# Editing an antibody against a glutaredoxin domain

The surface this antibody covers combines helices bearing tyrosines, a valine, a methionine and an arginine with neighbouring loops that add more aromatic rings. It belongs to a glutaredoxin domain-containing protein from unclassified Candidatus Saccharibacteria.

Target sequence: MVTVYSTPTCVYCYMVKEYLKGKKVDYKEVDISVDPKAAKWVYENTGYMATPVVGIGDTVILGFDRPKIDTALRDAKLV

Starting antibody Fv: VH: EVQLVQSGAEVKKPGSSVKVSCKASGGSIRNLLVSWVRQAPGQGLEWMGVIVPKLGIINYAQKFQGRVTITADESTSTAYMELSSLRSEDTAVYYCARQPLVDDDDFPTYWGQGTLVTVSS VL: NFMLTQPHSVSESPGKTVTISCTRSSGNIGLGFVQWYQQRPGSAPTTVIYENTLRASGVPDRFSGSIDSSSNSASLTISGLKTEDEADYYCQSDNLSVAIRVFGGGTKLTVL

All structures and binding changes here come from computer prediction, not from experiment. H: and L: mark the antibody's heavy and light chains, each numbered sequentially, and residues without a prefix belong to the target. Every round starts from the best design so far and is compared with it.

## L:F33M

What happens when methionine replaces a phenylalanine in CDR-L1? Predicted affinity is about the same, and the edit is not kept. The flexible chain rests against Phe64 as the ring does, suggesting that this contact does not require an aromatic partner.

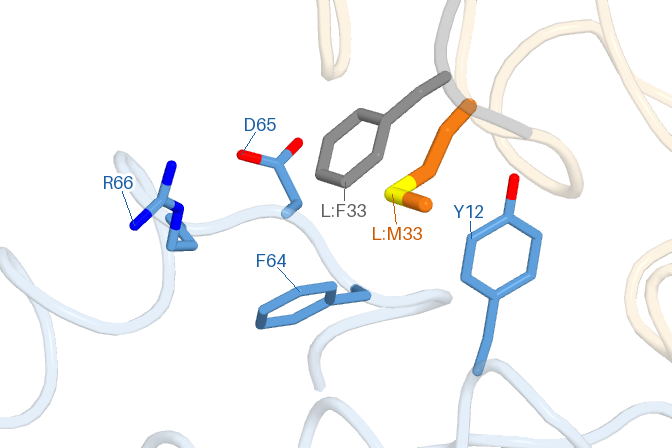
L:F33M is shown with the old side chain in gray, the new in orange, and target residues Tyr12, Phe64, Asp65 and Arg66 in blue. These views use one predicted model apiece and draw its polar contacts as dashes; some don't hold up in repeat predictions, and the text doesn't count them.

## H:P100D/L:N28H

How does aspartate in CDR-H3 fare alongside histidine in CDR-L1? The pair comes out ahead in the prediction, and both edits carry forward. H:Pro100 grazes Met15, whereas H:Asp100 has no lasting target contact. L:His28 meets Tyr48 as the asparagine does, perhaps with a better fit between rings. Elsewhere, Arg66 trades a salt bridge with H:Asp106 for a backbone hydrogen bond with H:Asp104. Neither edit can be credited alone.

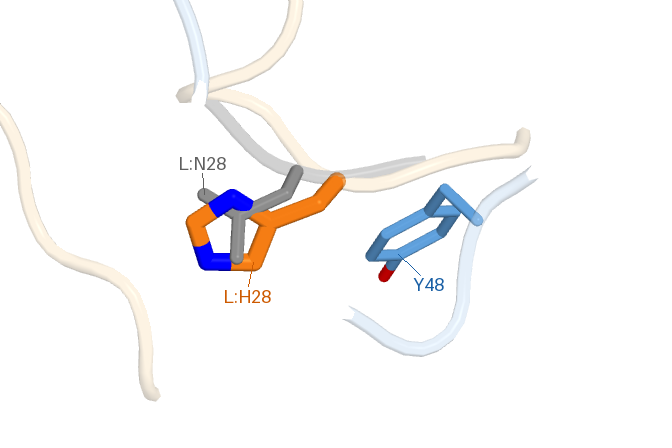
L:N28H is shown with Tyr48.

## H:F107H/L:D94S

What comes of histidine in CDR-H3 and serine in CDR-L3? Predicted affinity is lower, so both are dropped. H:Phe107 lies against Met15 and Arg66, while the smaller, more polar histidine reaches only Met15. L:Ser94 preserves the aspartate's hydrogen bond to Tyr12 but loses its close packing there. Either loss could matter.

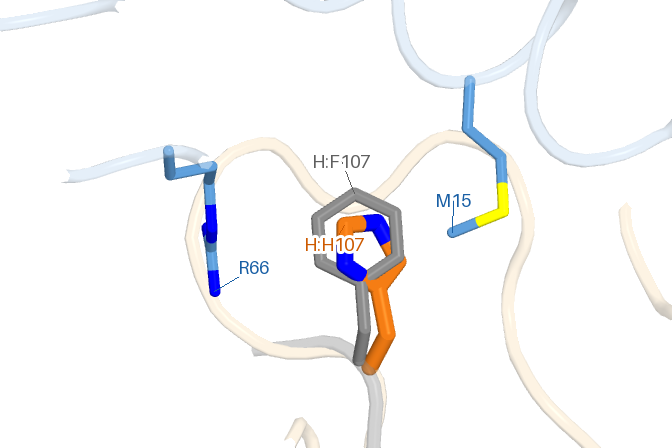
H:F107H is shown with Met15 and Arg66.

## L:E51W

What if a CDR-L2 glutamate becomes tryptophan? The edit is expected to hurt and is set aside. The large ring touches Met15, Phe64 and Arg66, but the glutamate's salt bridge to Arg66 is gone. Pairing that charge seems more valuable than adding hydrophobic contact.

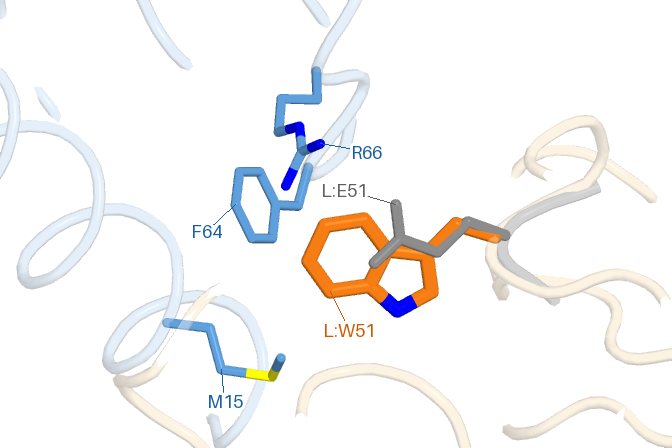
L:E51W is shown with Met15, Phe64 and Arg66.

## L:D94G

How does glycine compare with aspartate in CDR-L3? It comes out behind in the prediction, and the aspartate stays. Without a side chain, this position neither hydrogen-bonds to Tyr12 nor rests against it. L:Arg101 picks up a hydrogen bond to that tyrosine, apparently an inadequate substitute.

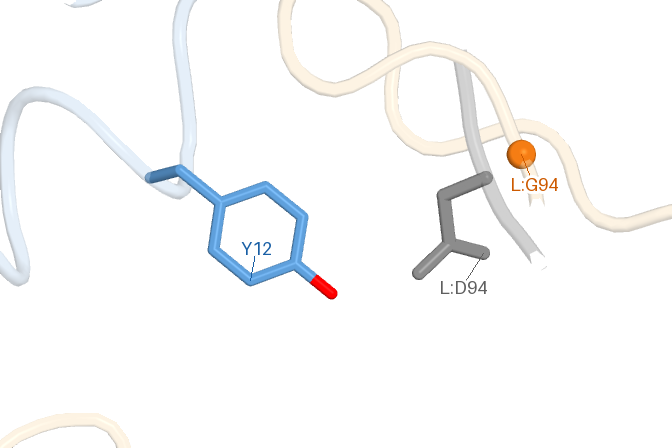
L:D94G is shown with Tyr12.

## H:L33M

What does exchanging leucine for methionine do in CDR-H1? The prediction is essentially level, so leucine remains. Both hydrophobic side chains only brush Val11, which may explain why the swap matters little.

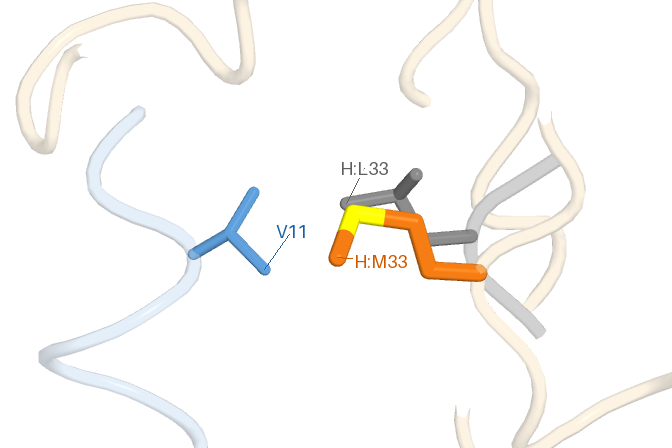
H:L33M is shown with Val11.

## L:D94S

How does the CDR-L3 serine fare on its own? Predicted affinity is far lower, and the edit is discarded. The antibody cannot be placed reliably, so there are no new contacts to read. All the replacements tried here suggest that aspartate's fit with Tyr12 matters, though the contacts do not explain why serine does worse alone than with H:F107H.

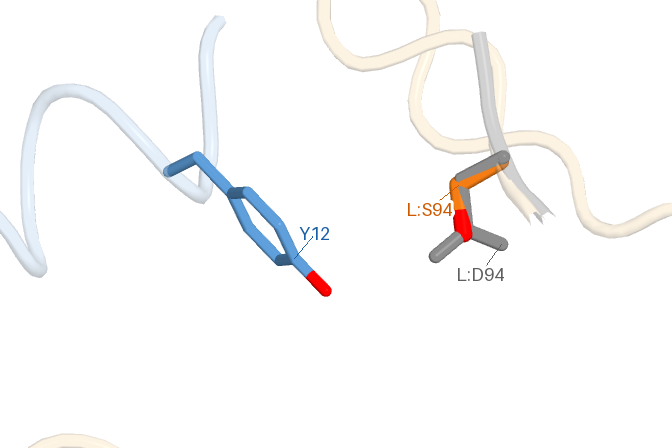
L:D94S is shown with Tyr12.

## L:H28S

What happens if the CDR-L1 histidine becomes serine? This is expected to hurt, so histidine stays. The short serine hardly reaches Tyr48, where the histidine ring sits snugly. Lost contact with that tyrosine is the likely cost.

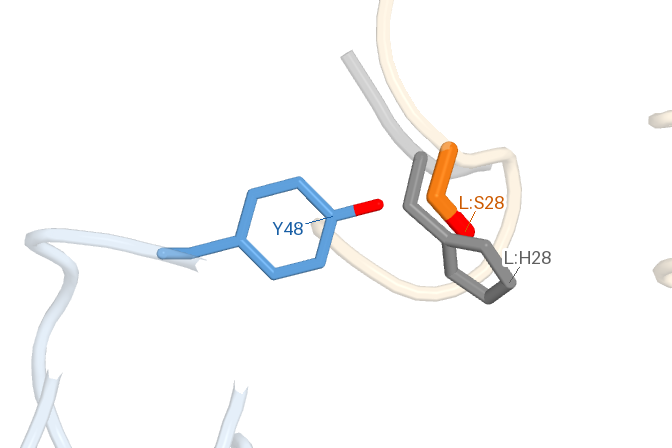
L:H28S is shown with Tyr48.

## H:V52T/L:H28W

What about threonine in CDR-H2 with tryptophan in CDR-L1? The pair falls behind in the prediction and is dropped. H:Thr52, like the valine, only skims Val11. L:Trp28 keeps the Tyr48 contact and extends to Leu62. These contacts do not explain the decline, and either edit could be responsible.

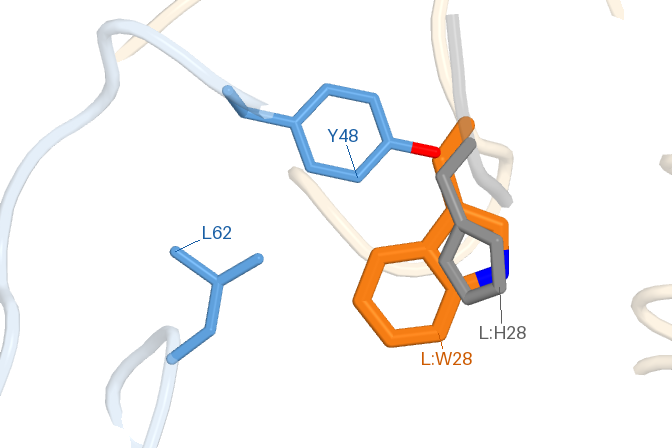
L:H28W is shown with Tyr48 and Leu62.

## L:F33I

How does isoleucine do in place of the CDR-L1 phenylalanine? Predicted affinity is far higher, making this the best design so far. Both side chains touch Tyr12 and Phe64, but the surroundings shift. L:Leu96 now meets Leu62 and Gly63, L:Leu31 leaves Leu62, and H:Val102 reaches Glu18. Since methionine makes little difference, isoleucine's compact, branched shape may be what lets the loops settle better.

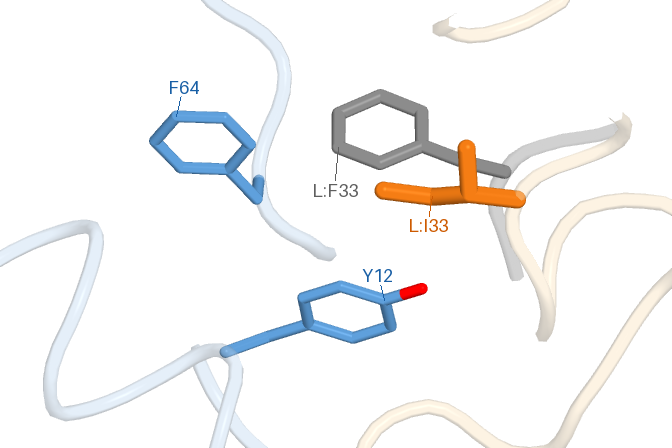
L:F33I is shown with Tyr12 and Phe64.

## L:I33Y

What does tyrosine do at the same position? It comes out behind in the prediction, and isoleucine stays. Tyrosine still touches Tyr12 and Phe64 and adds backbone hydrogen bonds with them. However, L:Asp94 loses its packing against Tyr12, and L:Leu96 leaves Leu62 and Gly63. The bulky ring seems to gain its bonds at its neighbours' expense.

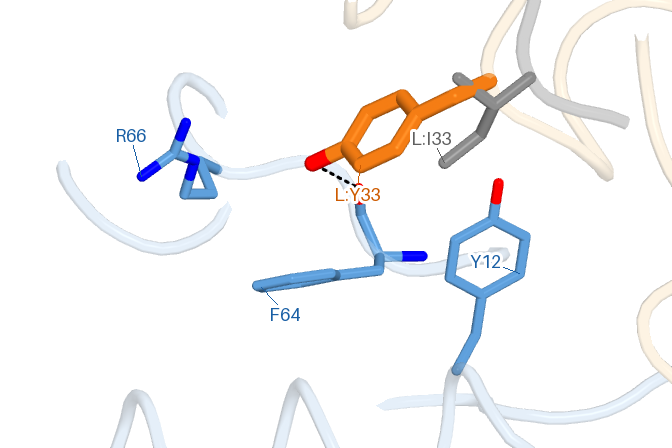
L:I33Y is shown with Tyr12, Phe64 and Arg66.

## H:F107Q

What follows when a CDR-H3 phenylalanine becomes glutamine? The edit is expected to hurt badly and is not kept. The ring now spans Met15, Phe64 and Arg66, while glutamine holds only Met15. Like the earlier histidine, it seems a poor substitute for a broad nonpolar face.

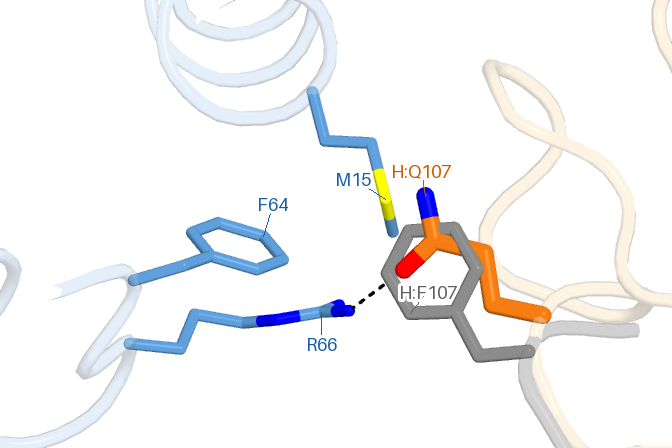
H:F107Q is shown with Met15, Phe64 and Arg66.

## H:V102T

How does threonine compare with valine in CDR-H3? Predicted affinity is lower, so valine remains. Valine rests against Glu18, while the similarly shaped threonine only grazes Glu18 and Tyr14. H:Phe107 also loses Arg66, and L:Leu96 loses Leu62 and Gly63, so the added hydroxyl may disturb the wider fit.

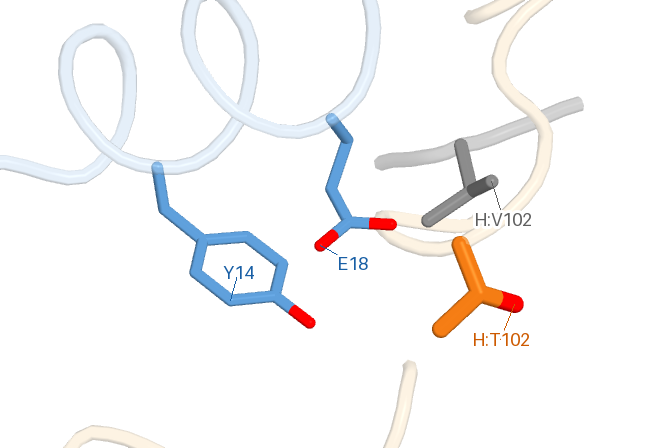
H:V102T is shown with Tyr14 and Glu18.

## H:L101K/L:S97F

What do lysine in CDR-H3 and phenylalanine in CDR-L3 do together? They come out far behind in the prediction and are discarded. Beforehand, H:Leu101 lies against Tyr14 and Met15, and L:Ser97 against Cys10. The variant has no trustworthy binding arrangement. A charge on a hydrophobic patch or crowding near Cys10 could be responsible.

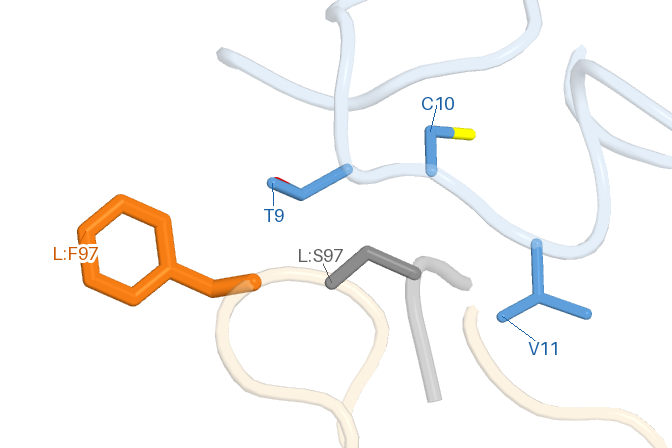
L:S97F is shown with Thr9, Cys10 and Val11, with the variant laid onto the earlier design's pose.

## H:I57K

What if a CDR-H2 isoleucine becomes lysine? Predicted affinity hardly moves, and isoleucine stays. Packing against Thr9 gives way to a hydrogen bond with its backbone and contact with Val11, apparently an even trade.

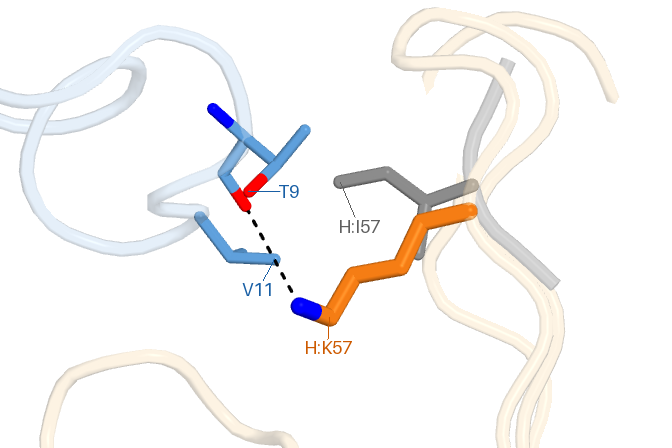
H:I57K is shown with Thr9 and Val11.

## H:D104E

What comes of lengthening a CDR-H3 aspartate to glutamate? The edit is expected to help and carries forward. Glutamate keeps the salt bridge to Arg66 and also leans against Tyr19, while H:Leu101 gains contact with Val11. The extra methylene probably adds reach without sacrificing the charge pair.

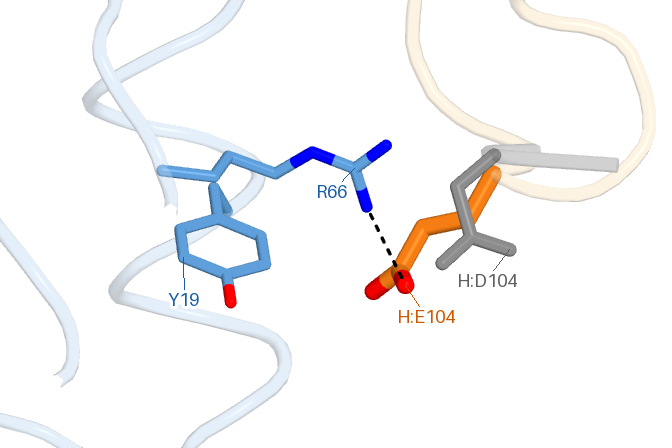
H:D104E is shown with Tyr19 and Arg66.

## L:S97Y

How does tyrosine fare in place of a CDR-L3 serine? The designs are about even in the prediction, so serine remains. Serine now only brushes Thr9, Cys10 and Val11, whereas tyrosine reaches Thr7. Tolerance of a ring here casts suspicion on H:L101K in the earlier pair, although the ring and the background both differ.

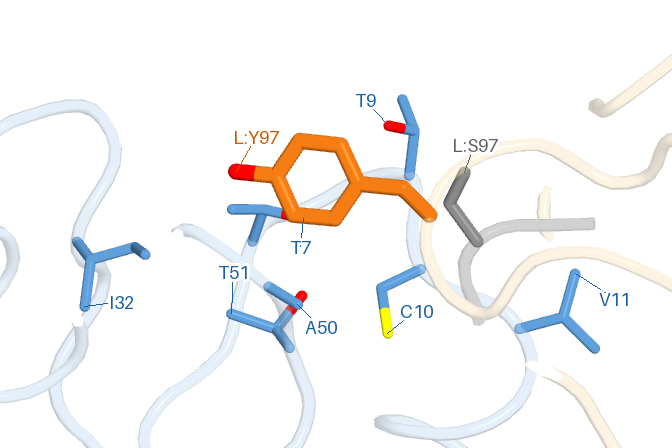
L:S97Y is shown with nearby target residues including Thr7, Thr9, Cys10 and Val11.

## What this target wants from a binder

The best design overall carries H:P100D/H:D104E/L:N28H/L:F33I. Its predicted affinity is far higher than the starting antibody's, and its interface is modelled with confidence.

Final design: VH: EVQLVQSGAEVKKPGSSVKVSCKASGGSIRNLLVSWVRQAPGQGLEWMGVIVPKLGIINYAQKFQGRVTITADESTSTAYMELSSLRSEDTAVYYCARQDLVDEDDFPTYWGQGTLVTVSS VL: NFMLTQPHSVSESPGKTVTISCTRSSGHIGLGIVQWYQQRPGSAPTTVIYENTLRASGVPDRFSGSIDSSSNSASLTISGLKTEDEADYYCQSDNLSVAIRVFGGGTKLTVL

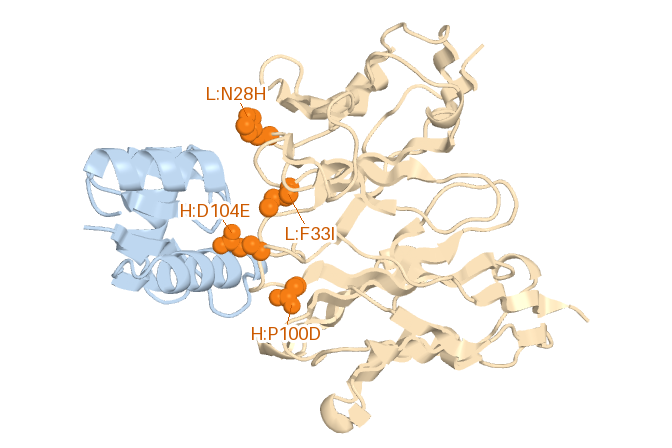
The final complex is shown with the target in pale blue, the binder in pale orange, and side chains that differ from the start as orange spheres.

The predictions favor nonpolar cover for the hydrophobic surface. That means compact, branched L:Ile33 against Tyr12 and Phe64, and the broad ring of H:Phe107 across Met15, Phe64 and Arg66. H:Val102 and, less certainly, H:Leu101 suit the helix around Tyr14.

They also favor well-placed acids, with L:Glu51 and H:Glu104 paired to Arg66 and L:Asp94 hydrogen-bonded to Tyr12. Beside Tyr48, the modest ring of L:His28 does better than a short serine.

The predictions argue against shrinking L:Asp94, making H:Phe107 or H:Val102 polar, restoring a ring in place of L:Ile33, or trading the charge of L:Glu51 for bulk. Extra contacts alone do not ensure higher predicted affinity, especially when they displace a salt bridge or a neighbour's packing.